Antibody substitutions against a CPCC family cysteine-rich protein

The target is a CPCC family cysteine-rich protein from Pseudomonadota: MTLAPCPCCRSPALTDPGGFEICQICGWEDDGQGDADADVVRGGPNGDLSLAEARRRFAKNAALEAQLHASPRWTREGNK

The starting antibody Fv, numbered sequentially along each chain, is: VH: EVQLVESGGGLIQPGGSLRLSCAASGFFNEFSSMSWVRQAPGKGLEWVSVIFRFDKTHYADSVKGRFTISRDNSKNTLYLQMSSLRAEDTAVYYCARGFLLKMRYWGQGTMVTVSS VL: DIQMTQSPFTLSASVGDRVTITCRASQSIGYFLNWYQQKPGKAPKLLIYAASSLDSGVPSRFSGSESGTDFTLTISSLQPEDFATYYCQQLFSYPVTFGQGTKVEIK

Here is the predicted structure of the unmutated complex.
């Protein structure tokens, strides 16, 4: 199976690019917006969020999430 | 650190309604998903519902039209409104938070018993 | 719906054993496969996401692999704390589905 990258999180996640598929990984609904119109706020299924802004927020959240994951949850939750 | 605490479980008669809550604390990630997963006594895990940002939701066929997932981001709280409850809805209900397929954070569960 | 057929249902093993648990998806699911460990009275814990990636802090004796629609969780040398029930979960399409579980018991 070959999956297309989500425009927002860039993970291989889409079976039908531009087909209003909701990315199972980040929740972006792929309305066909791409690099050429990334700054446009379309007002559709992603509300007032342009692709460019979604990418910036995703990168910020991903960096903060990665800092949380540096602390091993496995040993703290009772596996010693 | 992220912590999830479910509440609102209890004993209810068939046909009744109940609202479950999941209070989340710690880092809020708008790109994360929040899910309900249930487990009947002595049985396996069953996915119930998920919510993404902009209130994009999906439901298991067994609960469609009876359960509604929602959240209040100002309270960092996830909800499951359950109605038309049946005996087969008896389970421990977990909330879980996922990001990048990592369903890493789970609450302790809240028990719902549907019995006449 | 995508069915996840997990085997074996129950597995008896001794400390130090190599344990292999499999899930078969009823159709292609790509890498959208997680493995969980669950102990009685506790919530599931994520072990492996994206078929083969270990969650942070998970011991390296756990590994995941895939071949087509067959997914395998391996414990290279079973430890006393590994006696638990294990679930696979596909996240490729809705409804999300779990395997029925594999209980790993003391021999």
């Amino acid at each position: 199976m070959t999956l297309a990258p989500c425009p927002c999180c860039r993970s291989p996640a889409l079976t039908d690019p531009g087909g209003f598929e909701i990315c199972q990984i980040c929740g972006w609904e792929d309305d066909g917006q791409g690099d050429a119109d990334a700054d446009v706020v379309r007002g559709g299924p992603n509300g007032d969020l342009s692709l460019a802004e979604a990418r910036r927020r995703f990168a910020k959240n991903a960096a903060l999430e990665a800092q949380l994951h540096a602390s091993p949850r496995w040993t703290r939750e009772g596996n010693k | 650190e992220v912590q999830l605490v479910e509440s609102g479980g209890g004993l209810i008669q068939p046909g009744g309604s109940l609202r479950l809550s999941c209070a989340a604390s710690g880092f809020f990630n708008e790109f994360s998903s929040m899910s309900w997963v249930r487990q009947a006594p002595g049985k396996g895990l069953e996915w119930v519902s998920v919510i993404f940002r902009f209130d994009k939701t999906h439901y298991a066929d067994s609960v469609k039209g009876r359960f509604t997932i929602s959240r209040d981001n100002s309270k960092n709280t996830l909800y499951l409104q359950m109605s038309s409850l049946r005996a087969e809805d008896t389970a421990v209900y977990y909330c879980a938070r996922g990001f990048l397929l990592k369903m890493r954070y789970w609450g302790q569960g809240t028990m719902v018993t549907v019995s006449s | 719906d995508i069915q996840m057929t997990q085997s074996p249902f129950t597995l008896s093993a001794s400390v130090g054993d190599r344990v292999t648990i499999t899930c078969r998806a009823s159709q292609s699911i790509g890498y959208f496969l997680n493995w969980y460990q669950q102990k009685p009275g506790k919530a599931p814990k994520l072990l492996i996401y994206a078929a083969s990636s270990l969650d942070s802090g998970v011991p390296s004796r756990f590994s995941g692999s895939e071949s087509g629609t067959d997914f395998t969780l391996t414990i290279s040398s079973l430890q006393p704390e590994d006696f638990a029930t294990y679930y696979c979960q596909q996240l490729f399409s809705y409804p999300v589905t779990f395997g029925q579980g594999t209980k790993v018991e003391i021999k």

Every structure and binding outcome here is a computed prediction, not a measurement.

Q: Heavy-chain Phe52 lies against target Gln24 and Gly27, and Phe99 against target Phe58, Ala62 and Glu65. Is heavy-chain F52Y+F99L predicted to bind tighter, looser or the same?

A: Far looser, so the starting design remains the incumbent. No reliable bound structure emerges, and this variant alone cannot show which substitution is responsible.

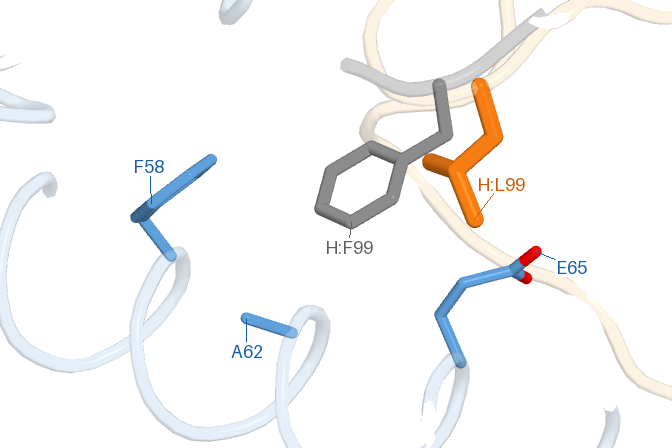
Heavy-chain F99L beside target Phe58, Ala62 and Glu65, with the old side chain gray, the new one orange and target residues blue. The close-ups each come from a single predicted structure, whose polar contacts are dashed; the text counts only contacts that most of the models share.

Q: Light-chain Tyr94 rests on target Gln24 and hydrogen-bonds to it. Is my colleague right that Y94F should bind more poorly than the incumbent?

A: Yes, it is predicted to be far worse, with no dependable placement on the target. Only a hydroxyl is removed, suggesting that a wholly nonpolar ring is a poor neighbour for the glutamine's amide.

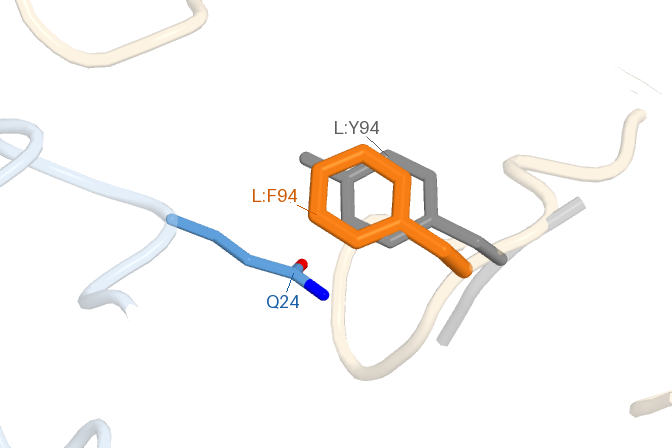
Light-chain Y94F beside target Gln24.

Q: Light-chain Ser28 and Gly30 only graze target Met1. Is S28R+G30V expected to be a stronger or a weaker binder than the incumbent?

A: Neither; predicted binding is about equal, and the incumbent stays. Both new side chains reach Met1, and Val30 also meets target Leu3, but light-chain Phe92 loses Met1. One contact may simply be traded for another.

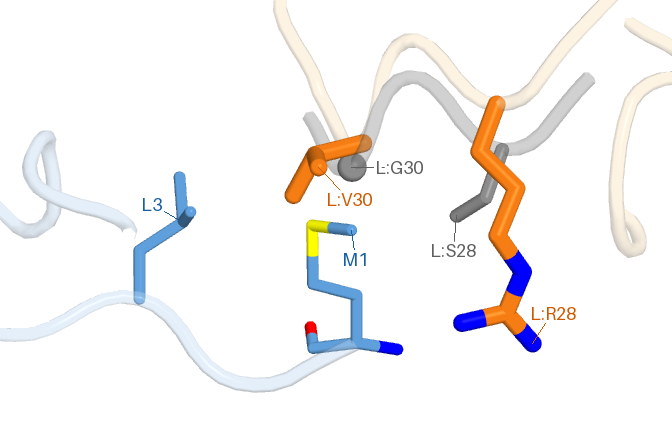
Light-chain S28R+G30V beside target Met1 and Leu3.

Q: Does light-chain Y94N, replacing the tyrosine that hydrogen-bonds to target Gln24, undermine the incumbent's predicted binding?

A: No, it builds on it and becomes the incumbent. Asn94 makes only glancing contact with Gln24, which does not explain the gain. Alongside Y94F, it suggests that polarity matters more here than a ring.

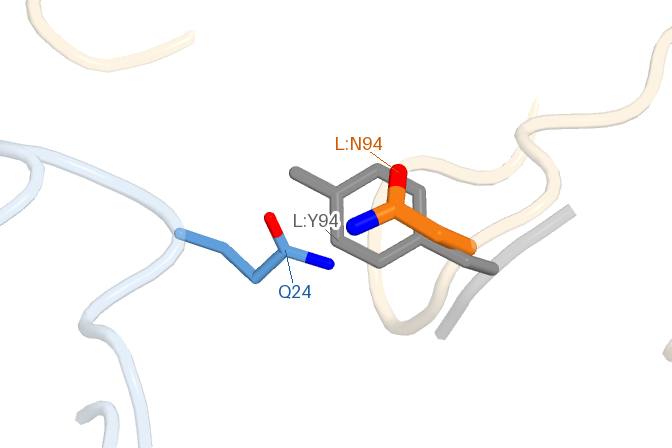
Light-chain Y94N beside target Gln24.

Q: Heavy-chain Arg104 lies along target His69 and hydrogen-bonds to it. Report the expected outcome of R104Y.

A: Likely comparable, leaving the incumbent in place. Tyr104 lacks the hydrogen bond but covers His69 and target Arg73, while heavy-chain Tyr105 gains Arg73 and light-chain Leu47 gains target Trp74. Added packing may offset the lost bond.

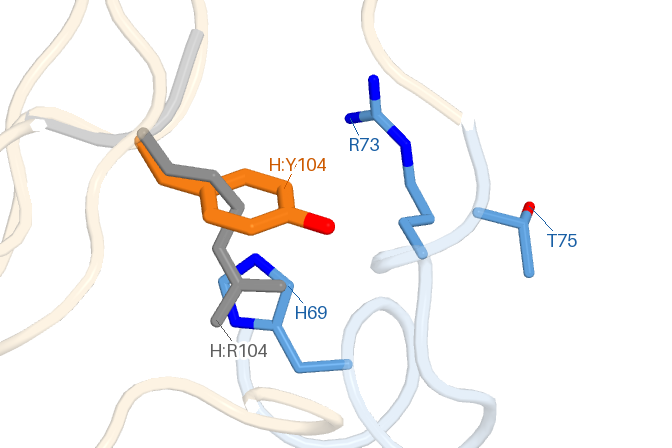
Heavy-chain R104Y beside target His69, Arg73 and Thr75.

Q: Heavy-chain Asn29 touches Asn61 and hydrogen-bonds to Glu65 on a target helix. What is the predicted verdict on N29I: tighter, looser or the same?

A: Far looser, with no convincing complex, so it is dropped. A branched hydrophobic side chain probably suits neither this polar surface nor the local shape of CDR-H1.

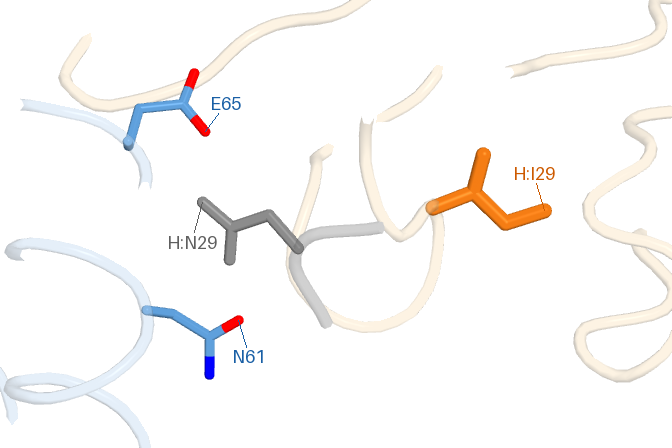
Heavy-chain N29I, laid onto the earlier design's pose, beside target Asn61 and Glu65.

Q: Light-chain Tyr31 contacts target Pro12 and hydrogen-bonds to its backbone, while Phe32 covers target Leu3, Ala13 and Ile25. My colleague expects Y31H+F32L to bind more poorly. Do you agree?

A: Yes, the prediction is far worse and yields no trustworthy structure. Smaller side chains may leave this hydrophobic patch underfilled, though their separate effects are unknown.

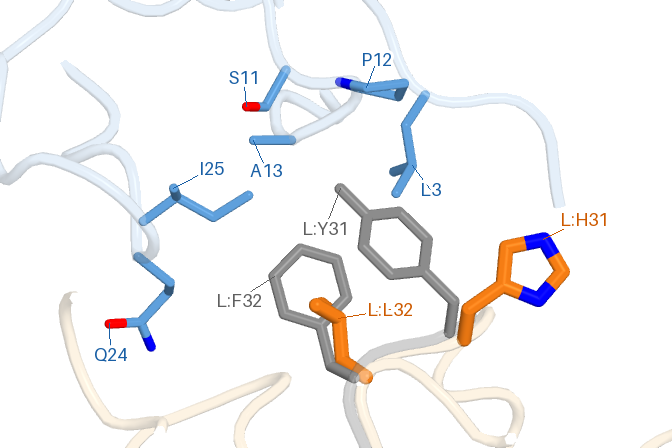
Light-chain Y31H+F32L, laid onto the earlier design's pose, near target Leu3, Pro12, Ala13 and Ile25.

Q: Heavy-chain Phe52 sits on target Gly27, and Arg53 brushes target Cys26, Leu49 and Ala54. Which better describes F52M+R53Q in the model, stronger or weaker?

A: Stronger, and both substitutions carry forward. Met52 meets Gln24 and Gly27, Gln53 meets Cys26, and heavy-chain Phe54 gains target Cys8, Gly27 and Trp28. Slimmer neighbours may let Phe54 settle in. The gain comes despite heavy-chain Asn29 losing its hydrogen bond to Glu65.

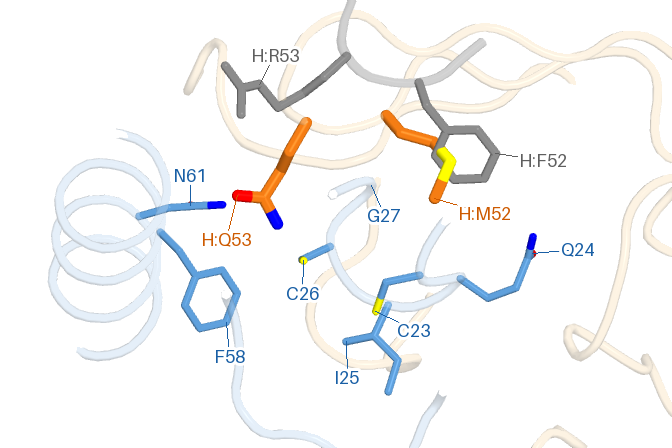
Heavy-chain F52M+R53Q near target Gln24, Cys26 and Gly27.

Q: Heavy-chain Ser32 is just within reach of target Asn61 and Glu65. Does S32Y undermine the incumbent's predicted binding?

A: Yes, and it is set aside. Tyr32 contacts both residues and hydrogen-bonds to Glu65, but heavy-chain Phe31 loses Asn61. The added bulk may disturb the loop's fit more than the new bond repays.

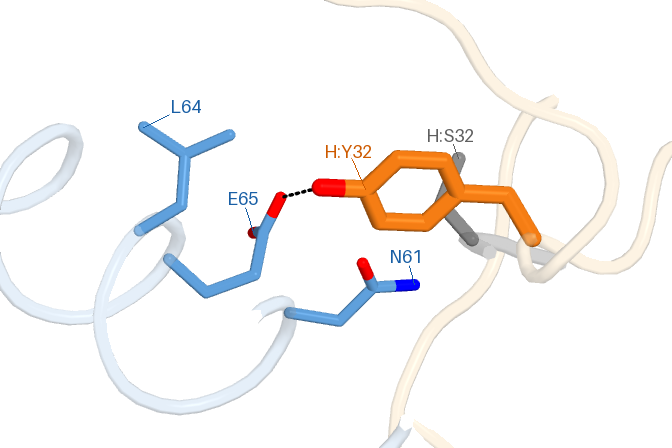
Heavy-chain S32Y beside target Asn61, Leu64 and Glu65.

Q: Heavy-chain Asn29 now has no stable target contact, and Phe31 leans on target Arg57 and Asn61. Report the expected outcome of N29Q+F31E.

A: Likely improved, giving a new incumbent. Gln29 stays clear of the target, Glu31 meets Asn61 and Leu64, and heavy-chain Gln53 loses Cys26. Polar residues may suit this side of the helix, but the contacts offer no clear explanation.

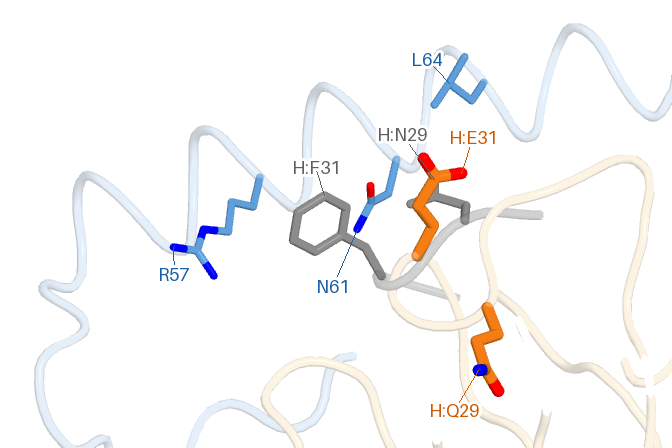
Heavy-chain N29Q+F31E near target Arg57, Asn61 and Leu64.

Q: Heavy-chain Phe99 spans target Phe58, Asn61, Ala62 and Glu65, while Lys102 skims target His69. Is F99L+K102R predicted to be tighter, looser or the same?

A: About the same, so the incumbent holds. Leu99 keeps those helix contacts, and Arg102 settles against His69. Leucine seems an adequate hydrophobic stand-in, unless the arginine masks a loss.

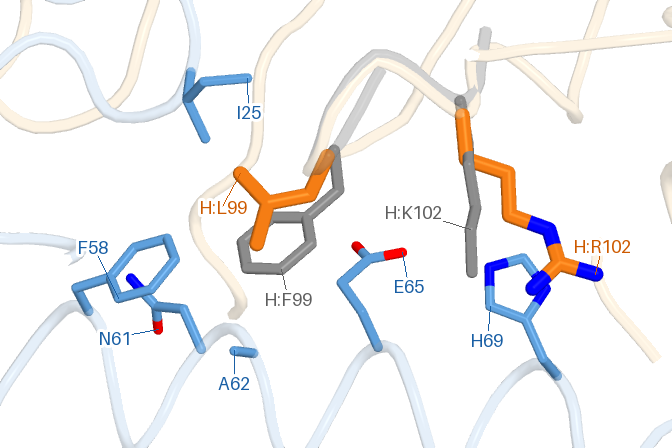
Heavy-chain F99L+K102R near target Phe58, Asn61, Ala62, Glu65 and His69.

Q: Heavy-chain K102N replaces that same lysine at the edge of target His69. Is my colleague right to expect poorer binding?

A: Yes, far poorer in the prediction. The antibody shifts, Asn102 lands against target Trp74, and heavy-chain Val2 and Leu101 lose target Leu68 and Ile25 respectively. A long, positively charged side chain may help keep CDR-H3 in position.

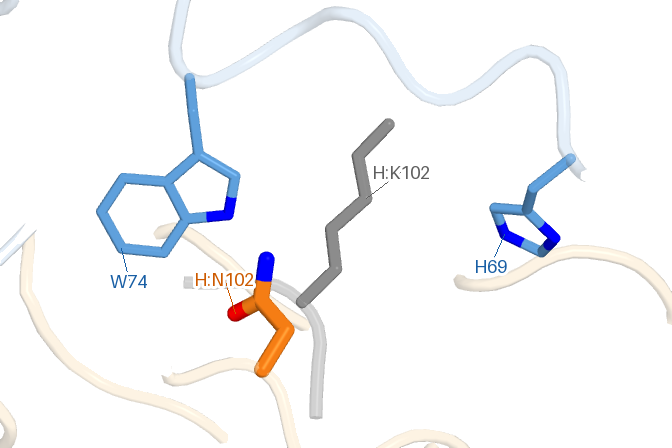
Heavy-chain K102N near target His69 and Trp74.

Q: Heavy-chain Met52 lies across target Gln24 and Gly27. Should M52Y be a stronger or a weaker binder?

A: Weaker, by prediction, so methionine stays. Tyr52 keeps both contacts and hydrogen-bonds to Gln24, but heavy-chain Lys56 trades its hydrogen bond with the Gly27 backbone for one with target Pro45. The bulkier, polar-tipped ring may crowd this spot, which could also have contributed to the F52Y+F99L result.

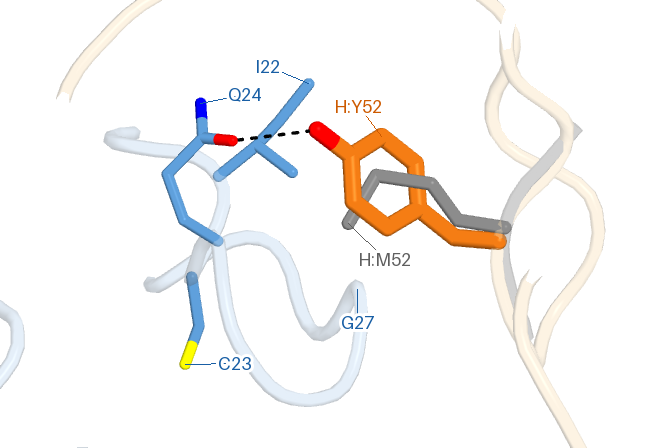
Heavy-chain M52Y beside target Ile22, Cys23, Gln24 and Gly27.

Q: Heavy-chain Glu31 touches target Asn61 and Leu64, and light-chain Phe92 touches target Met1 and Thr15. Does E31D+F92L undermine predicted binding?

A: Yes, so neither is kept. Asp31 retains only Asn61, and Leu92 only Met1. Lost reach is a plausible cause at either position.

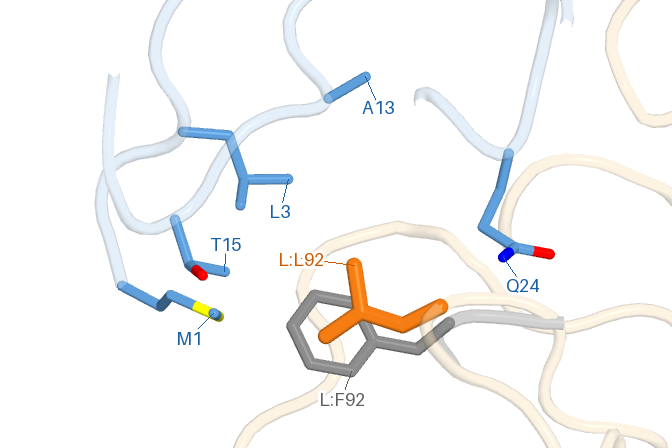
Light-chain F92L near target Met1, Leu3, Ala13 and Thr15.

Q: Heavy-chain Leu100 rests against target Phe58, and Lys102 still only skims His69. Report the expected outcome of L100A+K102R.

A: Likely improved, and this variant takes over as incumbent. Ala100 gives up Phe58 and just brushes target Ile25, while Arg102 lies against His69 and hydrogen-bonds to it. K102R brought no net gain with F99L, so the small alanine may free the loop to place the arginine better. Neither substitution is tested alone.

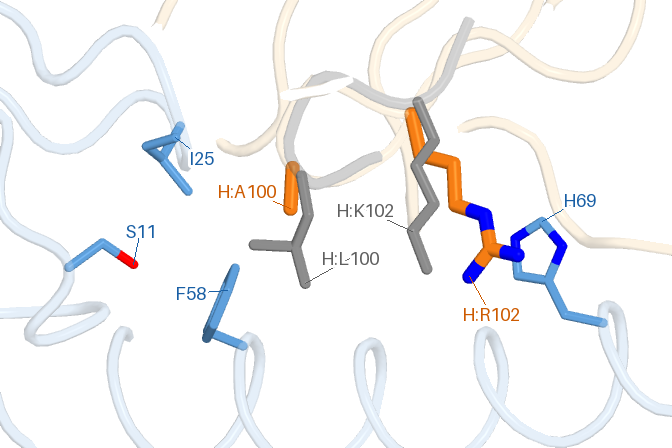
Heavy-chain L100A+K102R near target Ile25, Phe58 and His69.

Q: Heavy-chain Tyr105 hydrogen-bonds to the backbone of target Leu68, and light-chain Ser93 grazes target Gln24. What is the predicted verdict on Y105V+S93G: tighter, looser or the same?

A: About the same, and the incumbent is retained. Val105 has no lasting target contact, and Gly93 remains marginal. The tyrosine's hydrogen bond appears dispensable.

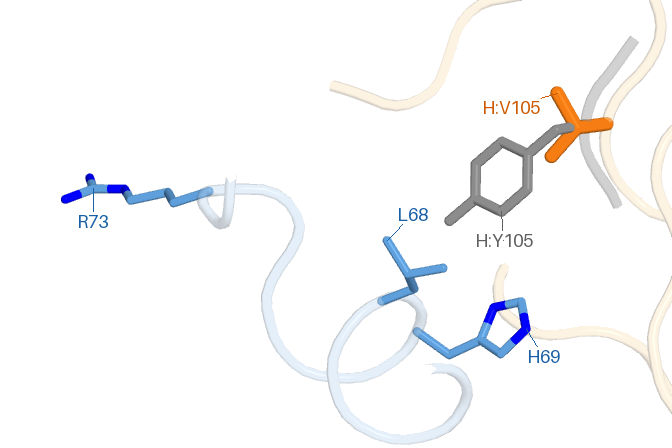
Heavy-chain Y105V near target Leu68, His69 and Arg73.

Q: Heavy-chain Phe54 nestles among target Cys8, Cys26, Gly27, Trp28, Leu49, Ala54 and Arg57. My colleague expects F54Y to bind more poorly. Is that so?

A: Yes, predicted binding falls, and phenylalanine stays. Tyr54 keeps only Gly27 and Leu49, and heavy-chain Met52 loses Gly27. This largely nonpolar pocket probably cannot accommodate the hydroxyl.

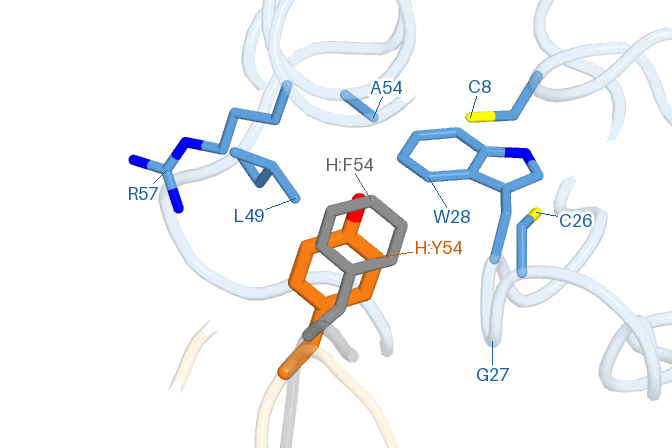
Heavy-chain F54Y among target Cys8, Cys26, Gly27, Trp28, Leu49, Ala54 and Arg57.

Q: Heavy-chain Lys56 touches target Ile22 and hydrogen-bonds to Asn46 and the Gly27 backbone. Heavy-chain Arg104 lies along target His69 and Arg73, hydrogen-bonding to both and to the Ser71 backbone. Is K56R+R104W expected to be stronger or weaker?

A: Far weaker in the prediction. Arg56 adds a salt bridge to target Glu29 and a hydrogen bond to the Pro45 backbone, but Trp104 keeps only its backbone bond to Arg73. Heavy-chain Phe54 also loses Trp28, and light-chain Leu91 and Asn94 lose hydrogen bonds to Gln24. Since tyrosine was tolerated at 104 earlier, tryptophan may be too bulky, although Arg56 could share the blame.

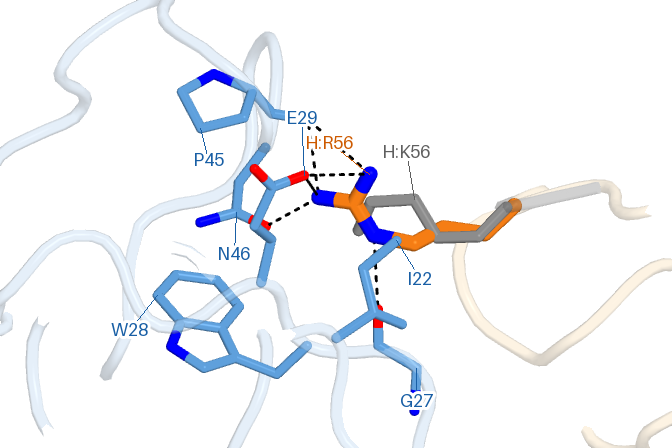
Heavy-chain K56R near target Ile22, Gly27, Glu29, Pro45 and Asn46.

The best design overall is the L100A+K102R variant, predicted to bind far better than the start. It carries heavy-chain N29Q+F31E+F52M+R53Q+L100A+K102R and light-chain Y94N: VH: EVQLVESGGGLIQPGGSLRLSCAASGFFQEESSMSWVRQAPGKGLEWVSVIMQFDKTHYADSVKGRFTISRDNSKNTLYLQMSSLRAEDTAVYYCARGFALRMRYWGQGTMVTVSS VL: DIQMTQSPFTLSASVGDRVTITCRASQSIGYFLNWYQQKPGKAPKLLIYAASSLDSGVPSRFSGSESGTDFTLTISSLQPEDFATYYCQQLFSNPVTFGQGTKVEIK

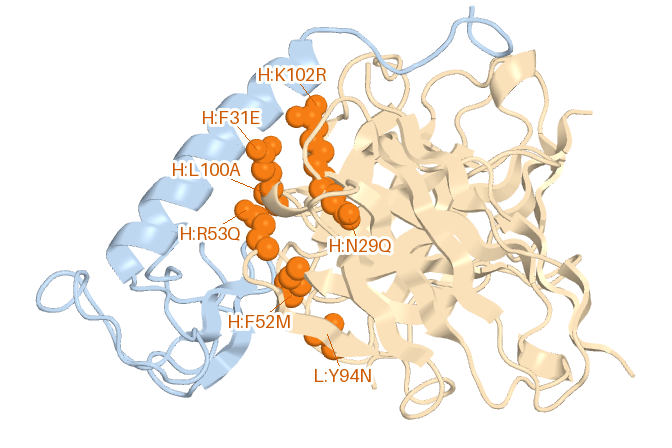
The whole final complex, with the target pale blue, the binder pale orange and side chains that differ from the start as orange spheres.

The predictions favor hydrophobic side chains at the heart of this interface: heavy-chain Phe54 in the pocket around target Cys26 and Trp28, a flexible Met52 beside it, phenylalanine or leucine at heavy-chain 99 against the target helix, and heavy-chain Leu101 on target Ile25. They also favor keeping light-chain Tyr31, Phe32 and Phe92 over the target's N-terminal region, though these are tested only in paired substitutions.

Around that core, they favor polar partners: light-chain Asn94 for target Gln24, heavy-chain Glu31 and Gln53 for target Asn61, and long basic residues at heavy-chain 102 and 104 for target His69, with a small residue at 100. Tyrosine also serves at 104. They disfavor tyrosine at heavy-chain 32, 52 and 54, isoleucine at 29, asparagine at 102, the K56R+R104W pair and phenylalanine at light-chain 94. An extra hydrogen bond or salt bridge brings no predicted benefit in the variants where neighbouring contacts give way to a bulkier side chain.